Side-chain edits in a minibinder against a thioredoxin family protein

The target was a thioredoxin family protein from Microbacteriaceae.

Target sequence: MKIEVLHIDDCPNWEAAGVRVKEALAELGDVSTVVDFRLLSTPDEAARTPFAGSPTISVDGEDLFPSEGRTSDLACRIYFTPDGLAGLPTVQQLIEAIEHHEH

Starting binder sequence: SLNERLIAEGKKILEIYIERRERLQERFEAYVEEQGGEETEKIQFIRMLFQGFDSRMRSAQKALNEEGDPEKAKRILEEMLIILEDIEKQLN

The predicted pose of the binder on its target:
């Protein structure tokens, strides 16, 4: 399993996204999956990825949270969470999404 | 046909949401001016909400105009409404 956090310079949430992904992996008992950070600098780079705004979390090249907001525009991402719209998914959302991907 | 009706209904709803977005943009600009032009965390978040709406607007247009997929458009429009409501909440 390969996890990447796709991000851009103007959106600061990418480090926090990485922390939450690692917390979710630890809760699932996974201590070996590496989380890579991938900076996108141009719309062409974003278009070659499942980018849907920064940060996008991809697992094996697919957006962990499939959405209708996929874009090559270098923009920040919103997430639909139980607590309302936010710039990051919750750790619980990450646990559930990673678990569904593995199964 | 039913599919043609659903596409027409989706386009009508999309136009309504775009008009709401434009009115909210005007309210947002007034709000920013009231704050003295300071780029607060709240202002940054509202800009993020508009960006999320606009990317979905393009996806909904594609679903309706190019793909002939009104059910996909309906799902997108539901998300767009939630975003509009949150922008309005932030500005009240």
């Amino acid at each position: 399993m390969k996890i990447e956090v796709l991000h851009i310079d103007d959106c600061p949430n990418w480090e926090a996204a990485g922390v939450r992904v690692k917390e979710a992996l630890a809760e699932l008992g996974d201590v070996s999956t590496v989380v890579d950070f991938r900076l996108l600098s141009t719309p062409d780079e974003a278009a070659r990825t499942p980018f849907a705004g920064s940060p996008t979390i991809s697992v094996d090249g697919e957006d962990l949270f499939p959405s209708e907001g996929r874009t090559s525009d270098l923009a920040c991402r919103i997430y639909f969470t139980p607590d309302g719209l936010a710039g990051l998914p919750t750790v619980q959302q990450l646990i559930e999404a990673i678990e569904h991907h593995e199964h | 046909s039913l599919n043609e009706r659903l596409i027409a209904e989706g386009k009508k709803i999309l136009e309504i949401y775009i008009e709401r977005r434009e009115r909210l943009q005007e309210r947002f600009e007034a709000y920013v001016e009231e704050q003295g032009g300071e780029e607060t965390e709240k202002i940054q978040f509202i800009r993020m909400l508009f960006q999320g709406f606009d990317s979905r607007m393009r996806s909904a247009q594609k679903a309706l105009n190019e793909e002939g997929d009104p059910e996909k458009a309906k799902r997108i429009l539901e998300e767009m409404l939630i975003i509009l409501e949150d922008i309005e909440k932030q500005l009240n």

All structures and binding outcomes described here were computed predictions, and none was measured in an experiment.

The first step changed R to Y at position 56, in the binder's second helix, and E to Q at position 79, in its third. The result was a predicted gain and became the incumbent, the best design so far. Y56 kept the arginine's contact with target G69 and also reached target F80, which position 79 touched before and after. Pairing two aromatic rings may have helped, although neither edit was tested alone.

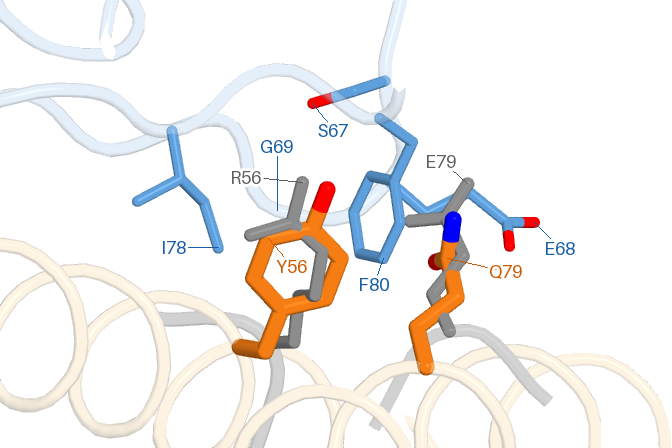
R to Y at position 56 and E to Q at position 79, with old side chains gray, new ones orange, and target residues including G69 and F80 blue. Here and below, any dashes link polar atoms that lie close in one sampled model; a bond that most other predictions lack is treated as absent in the text.

The next step changed L to Q at position 49 and R to L at position 58, both in the second helix. It gave a large predicted loss. L49 had rested against target L85, whereas glutamine only grazed target I78 and L85, and leucine could not replace the salt bridge from R58 to target D73. Each new side chain seemed poorly matched to its surroundings.

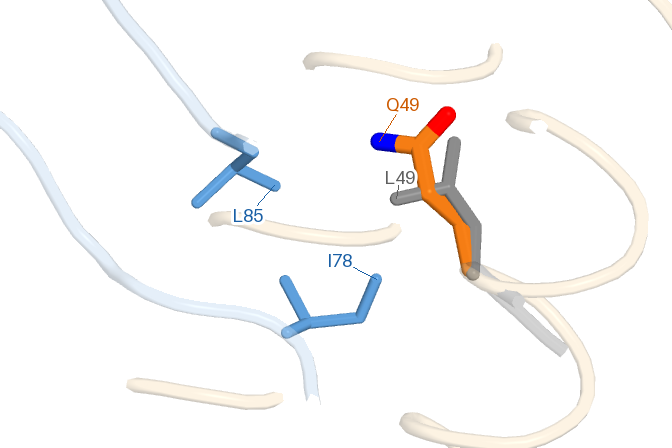
L to Q at position 49, beside target I78 and L85.

Changing Y to I at position 56 and I to W at position 82 made a design far inferior by the score. Both original residues had touched target F80, with I82 also meeting target L85 from the third helix. The variant could not be placed reliably, so a lost ring contact or crowding by tryptophan remained conjecture.

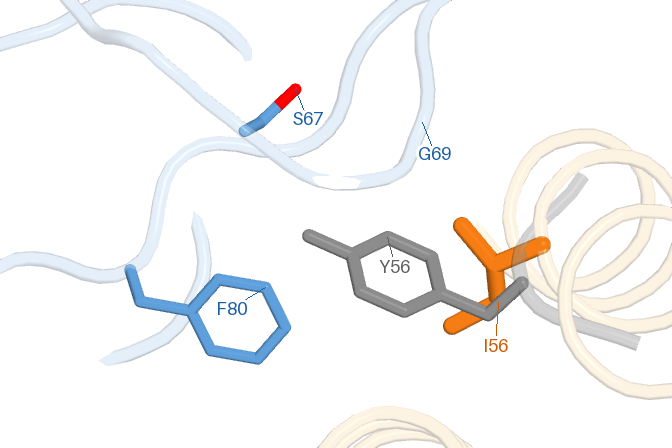
Y to I at position 56, near target S67, G69 and F80.

R to Q at position 58 came with R to F at position 75, and a large predicted loss followed. The arginines had formed salt bridges with target D73 and E68, respectively. No dependable complex emerged, perhaps because neutral replacements left those acidic loop residues without their charged partners.

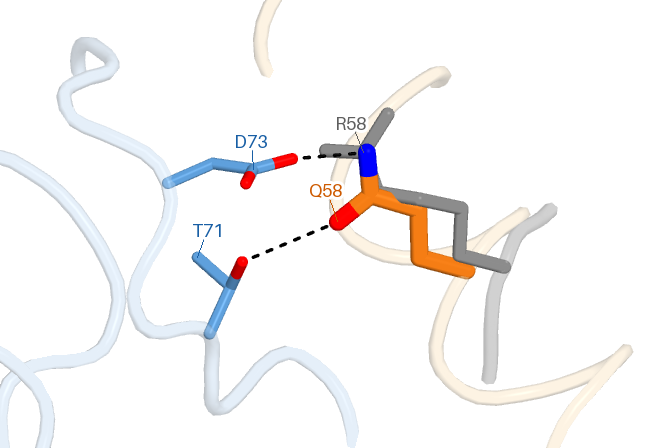
R to Q at position 58, with target T71 and D73.

The edits Q to K at position 51 and K to A at position 72 were together far inferior by the score. Q51 had hydrogen bonded to the backbone of target C76, and K72 had lain against target E68. The new arrangement was uncertain, but lysine lacks glutamine's amide, and alanine has little reach.

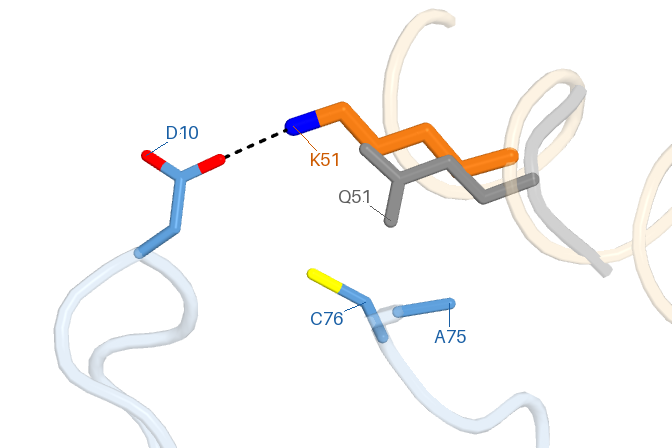
Q to K at position 51, near target D10, A75 and C76.

The sixth step changed S to T at position 55 and D to E at position 86. This design was superior by the score, and both edits were carried forward. Serine's hydrogen bond to the backbone of target G69 gave way to threonine's packing against target G69 and T71, while position 86 stayed against target L85. Elsewhere, target E68 gained a contact with binder Y56 and a salt bridge with binder K72. The added methyl group may have improved the fit along this loop.

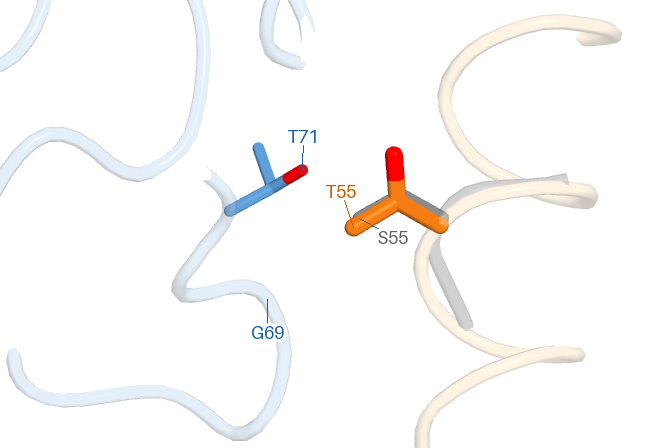
S to T at position 55, beside target G69 and T71.

Next came I to E at position 16 and M to E at position 48, a predicted gain that supplied a new incumbent. Position 16, in the first helix, had no persistent target contact in either form. E48 retained methionine's contacts with target C76 and I78, lost that with G87, and added a hydrogen bond to target N13. Binder Q44 and F45 also gained contacts with target P12 and I78, respectively. Glutamate plausibly offered both a stem for packing and a polar tip, though its contribution was not isolated.

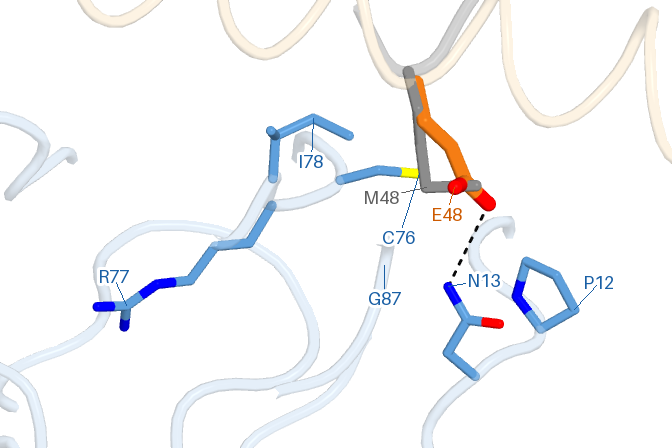
M to E at position 48, among target P12, N13, C76 and I78.

Replacing Y with K at position 56 and E with W at position 86 brought a large predicted loss. K56 still touched target F80 but no longer E68 or G69, and W86 merely kept the contact with target L85. The hydrogen bond from binder E48 to target N13 also vanished, suggesting a shift across the interface.

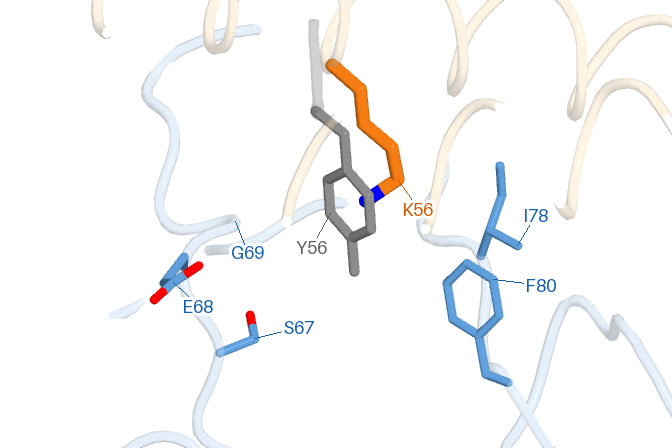
Y to K at position 56, with target E68, G69 and F80.

The ninth step, E to L at position 48 with I to Q at position 76, was far inferior by the score. Leucine could not hydrogen bond to target N13, and glutamine put a polar group where I76 had leaned on target E68. Either might have mattered, but the modelled complex was too uncertain to tell.

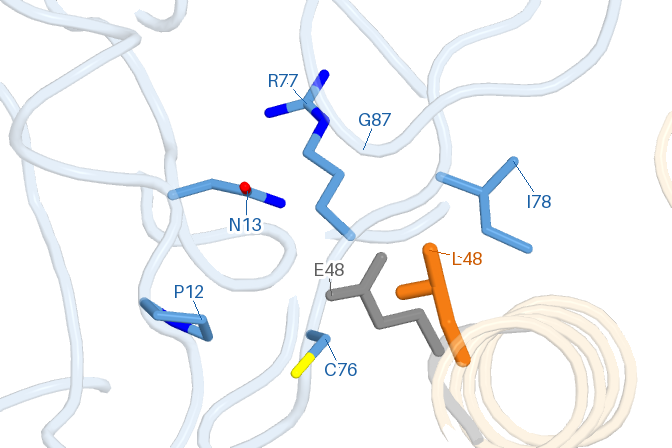
E to L at position 48, near target N13, C76 and I78.

L to Y at position 49 and Q to E at position 51 together produced a large predicted loss. The binder found no trustworthy placement. Tyrosine may have been too bulky beside target I78 and L85, and charged glutamate could not donate a hydrogen bond to the backbone of target C76, as glutamine may have done.

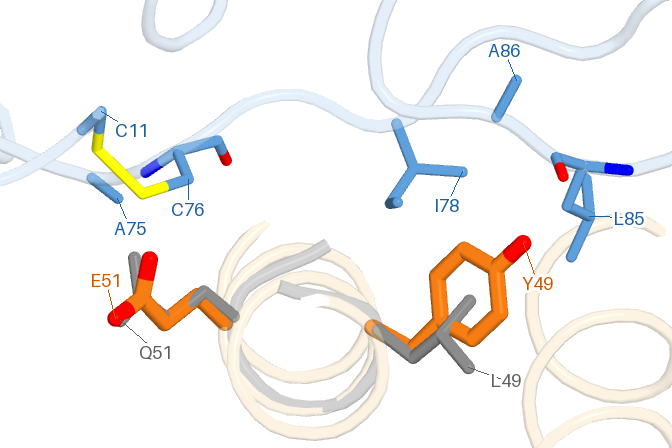
L to Y at position 49 and Q to E at position 51, laid onto the earlier design's pose, with target C76, I78 and L85.

With I to H at position 82 and I to V at position 83, the design was far inferior by the score. Both isoleucines had contacted target F80 and L85. The variant's contacts were unresolved, but a more polar residue and a shorter one would probably cover this hydrophobic patch less well.

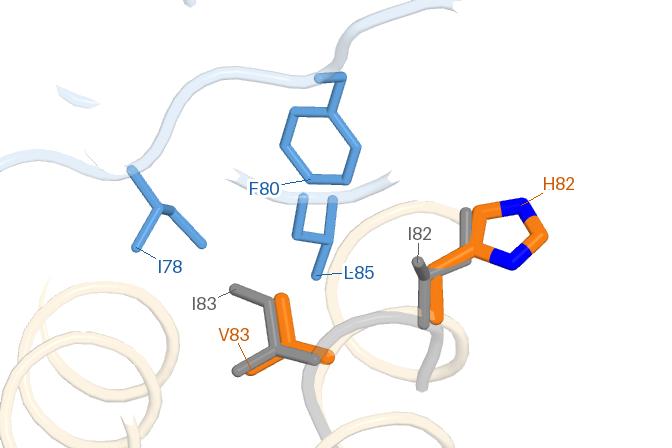
I to H at position 82 and I to V at position 83, beside target I78, F80 and L85.

The twelfth step changed K to Y at position 72 and I to V at position 76. The predicted loss was large. Both positions still touched target E68, but lysine's salt bridge was exchanged for a hydrogen bond to that residue's backbone, and binder F45 lost contact with target I78. Charge pairing may have been worth more than the new bond.

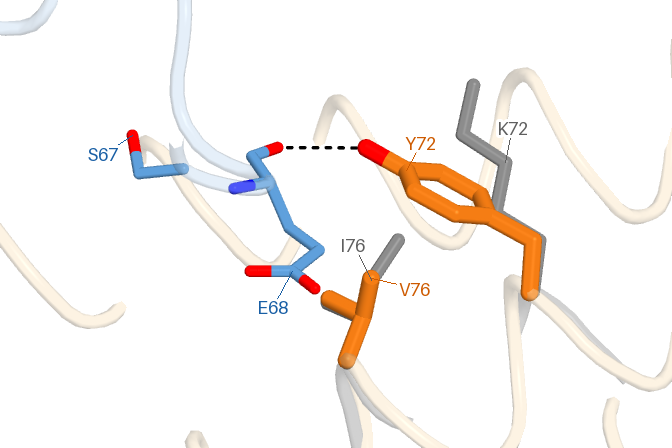
K to Y at position 72 and I to V at position 76, with target S67 and E68.

F to H at position 45, combined with L to M at position 49, proved far inferior by the score. The original pair had covered target I78 and L85, with F45 extending to target A86. No reliable geometry was obtained, though histidine's polarity and methionine's flexibility could each have disfavored this nonpolar site.

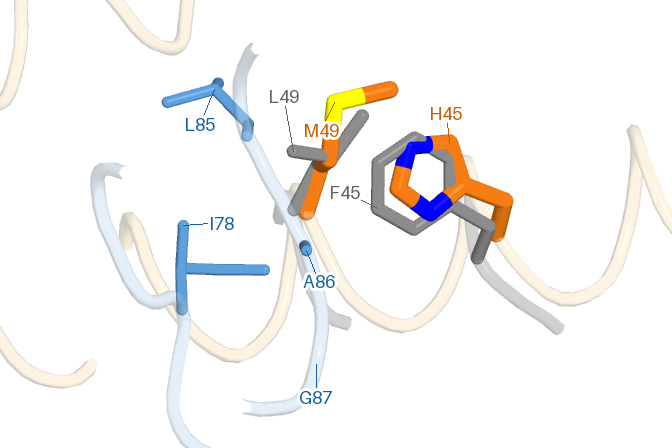
F to H at position 45 and L to M at position 49, near target I78, L85 and A86.

The edits L to A at position 49 and I to W at position 83 led to a large predicted loss. Both old side chains had met target L85. Alanine may have left a gap and tryptophan caused crowding, but the variant's placement was too doubtful to confirm either.

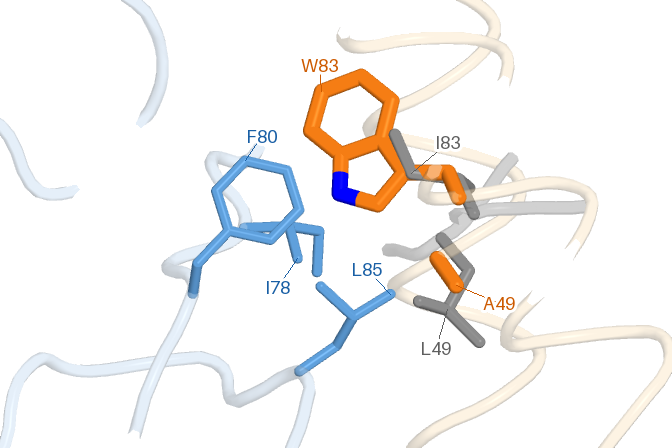
L to A at position 49 and I to W at position 83, with target I78, F80 and L85.

Another step changed E to N at position 48 and Q to K at position 79. By the score it was far inferior. The shorter N48 kept contact with target C76 but lost N13 and I78, and binder Q44 and F45 also shed contacts. K79 stayed against target F80 and added a salt bridge to target E68, which apparently did not compensate.

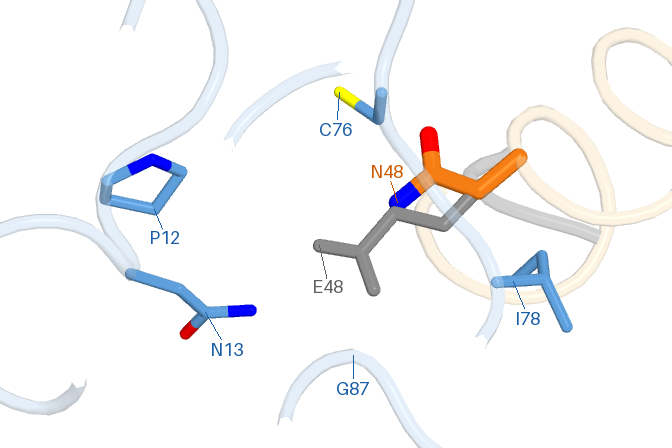
E to N at position 48, among target P12, N13, C76 and I78.

Y to Q at position 56 and I to Y at position 82 resulted in a large predicted loss. Of these two neighbors of target F80, one lost a ring and the other acquired one. Without a credible model of the complex, the contacts could not explain the outcome.

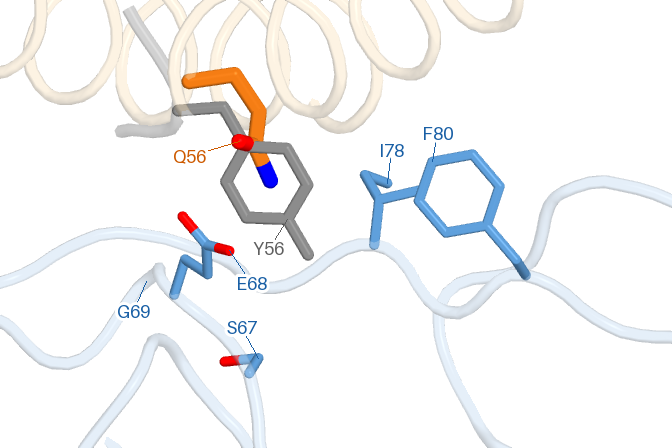
Y to Q at position 56, beside target E68, G69 and F80.

Changing K to L at position 72 and I to M at position 83 left the design far inferior by the score. Leucine could not maintain the salt bridge to target E68, and methionine may have fitted target F80 and L85 less snugly than branched isoleucine. Where this variant sat remained unclear.

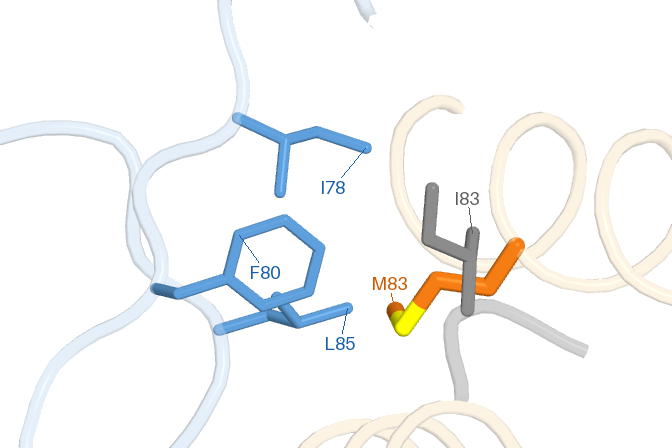
I to M at position 83, near target I78, F80 and L85.

The best design overall was the incumbent from the seventh step, a large predicted gain over the start with a confidently modelled interface. It carried the new residues E16, E48, T55, Y56, Q79 and E86.

Final binder sequence: SLNERLIAEGKKILEEYIERRERLQERFEAYVEEQGGEETEKIQFIRELFQGFDTYMRSAQKALNEEGDPEKAKRILEQMLIILEEIEKQLN

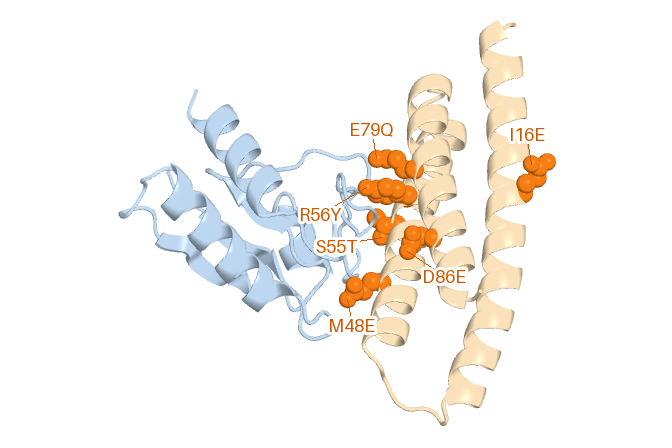
The final complex, with the target pale blue, the binder pale orange, and side chains that differ from the start as orange spheres.

The predictions favored a binder whose second and third helices covered target I78, F80 and L85 with hydrophobic side chains: phenylalanine at position 45, leucine at 49, and isoleucines at 82 and 83. Beside these, they favored tyrosine at 56 spanning target E68, G69 and F80, and threonine at 55 against target G69 and T71. The preferred polar partners were glutamate at 48 for target N13, glutamine at 51 for the backbone of target C76, and positive charges at 58 for target D73 and at 72 and 75 for target E68.

Designs fared poorly in prediction when they removed those positive charges, replaced Y56 or E48, or altered the size, shape or polarity of the hydrophobic group. Because every step paired two edits, these preferences for individual positions remained inferences.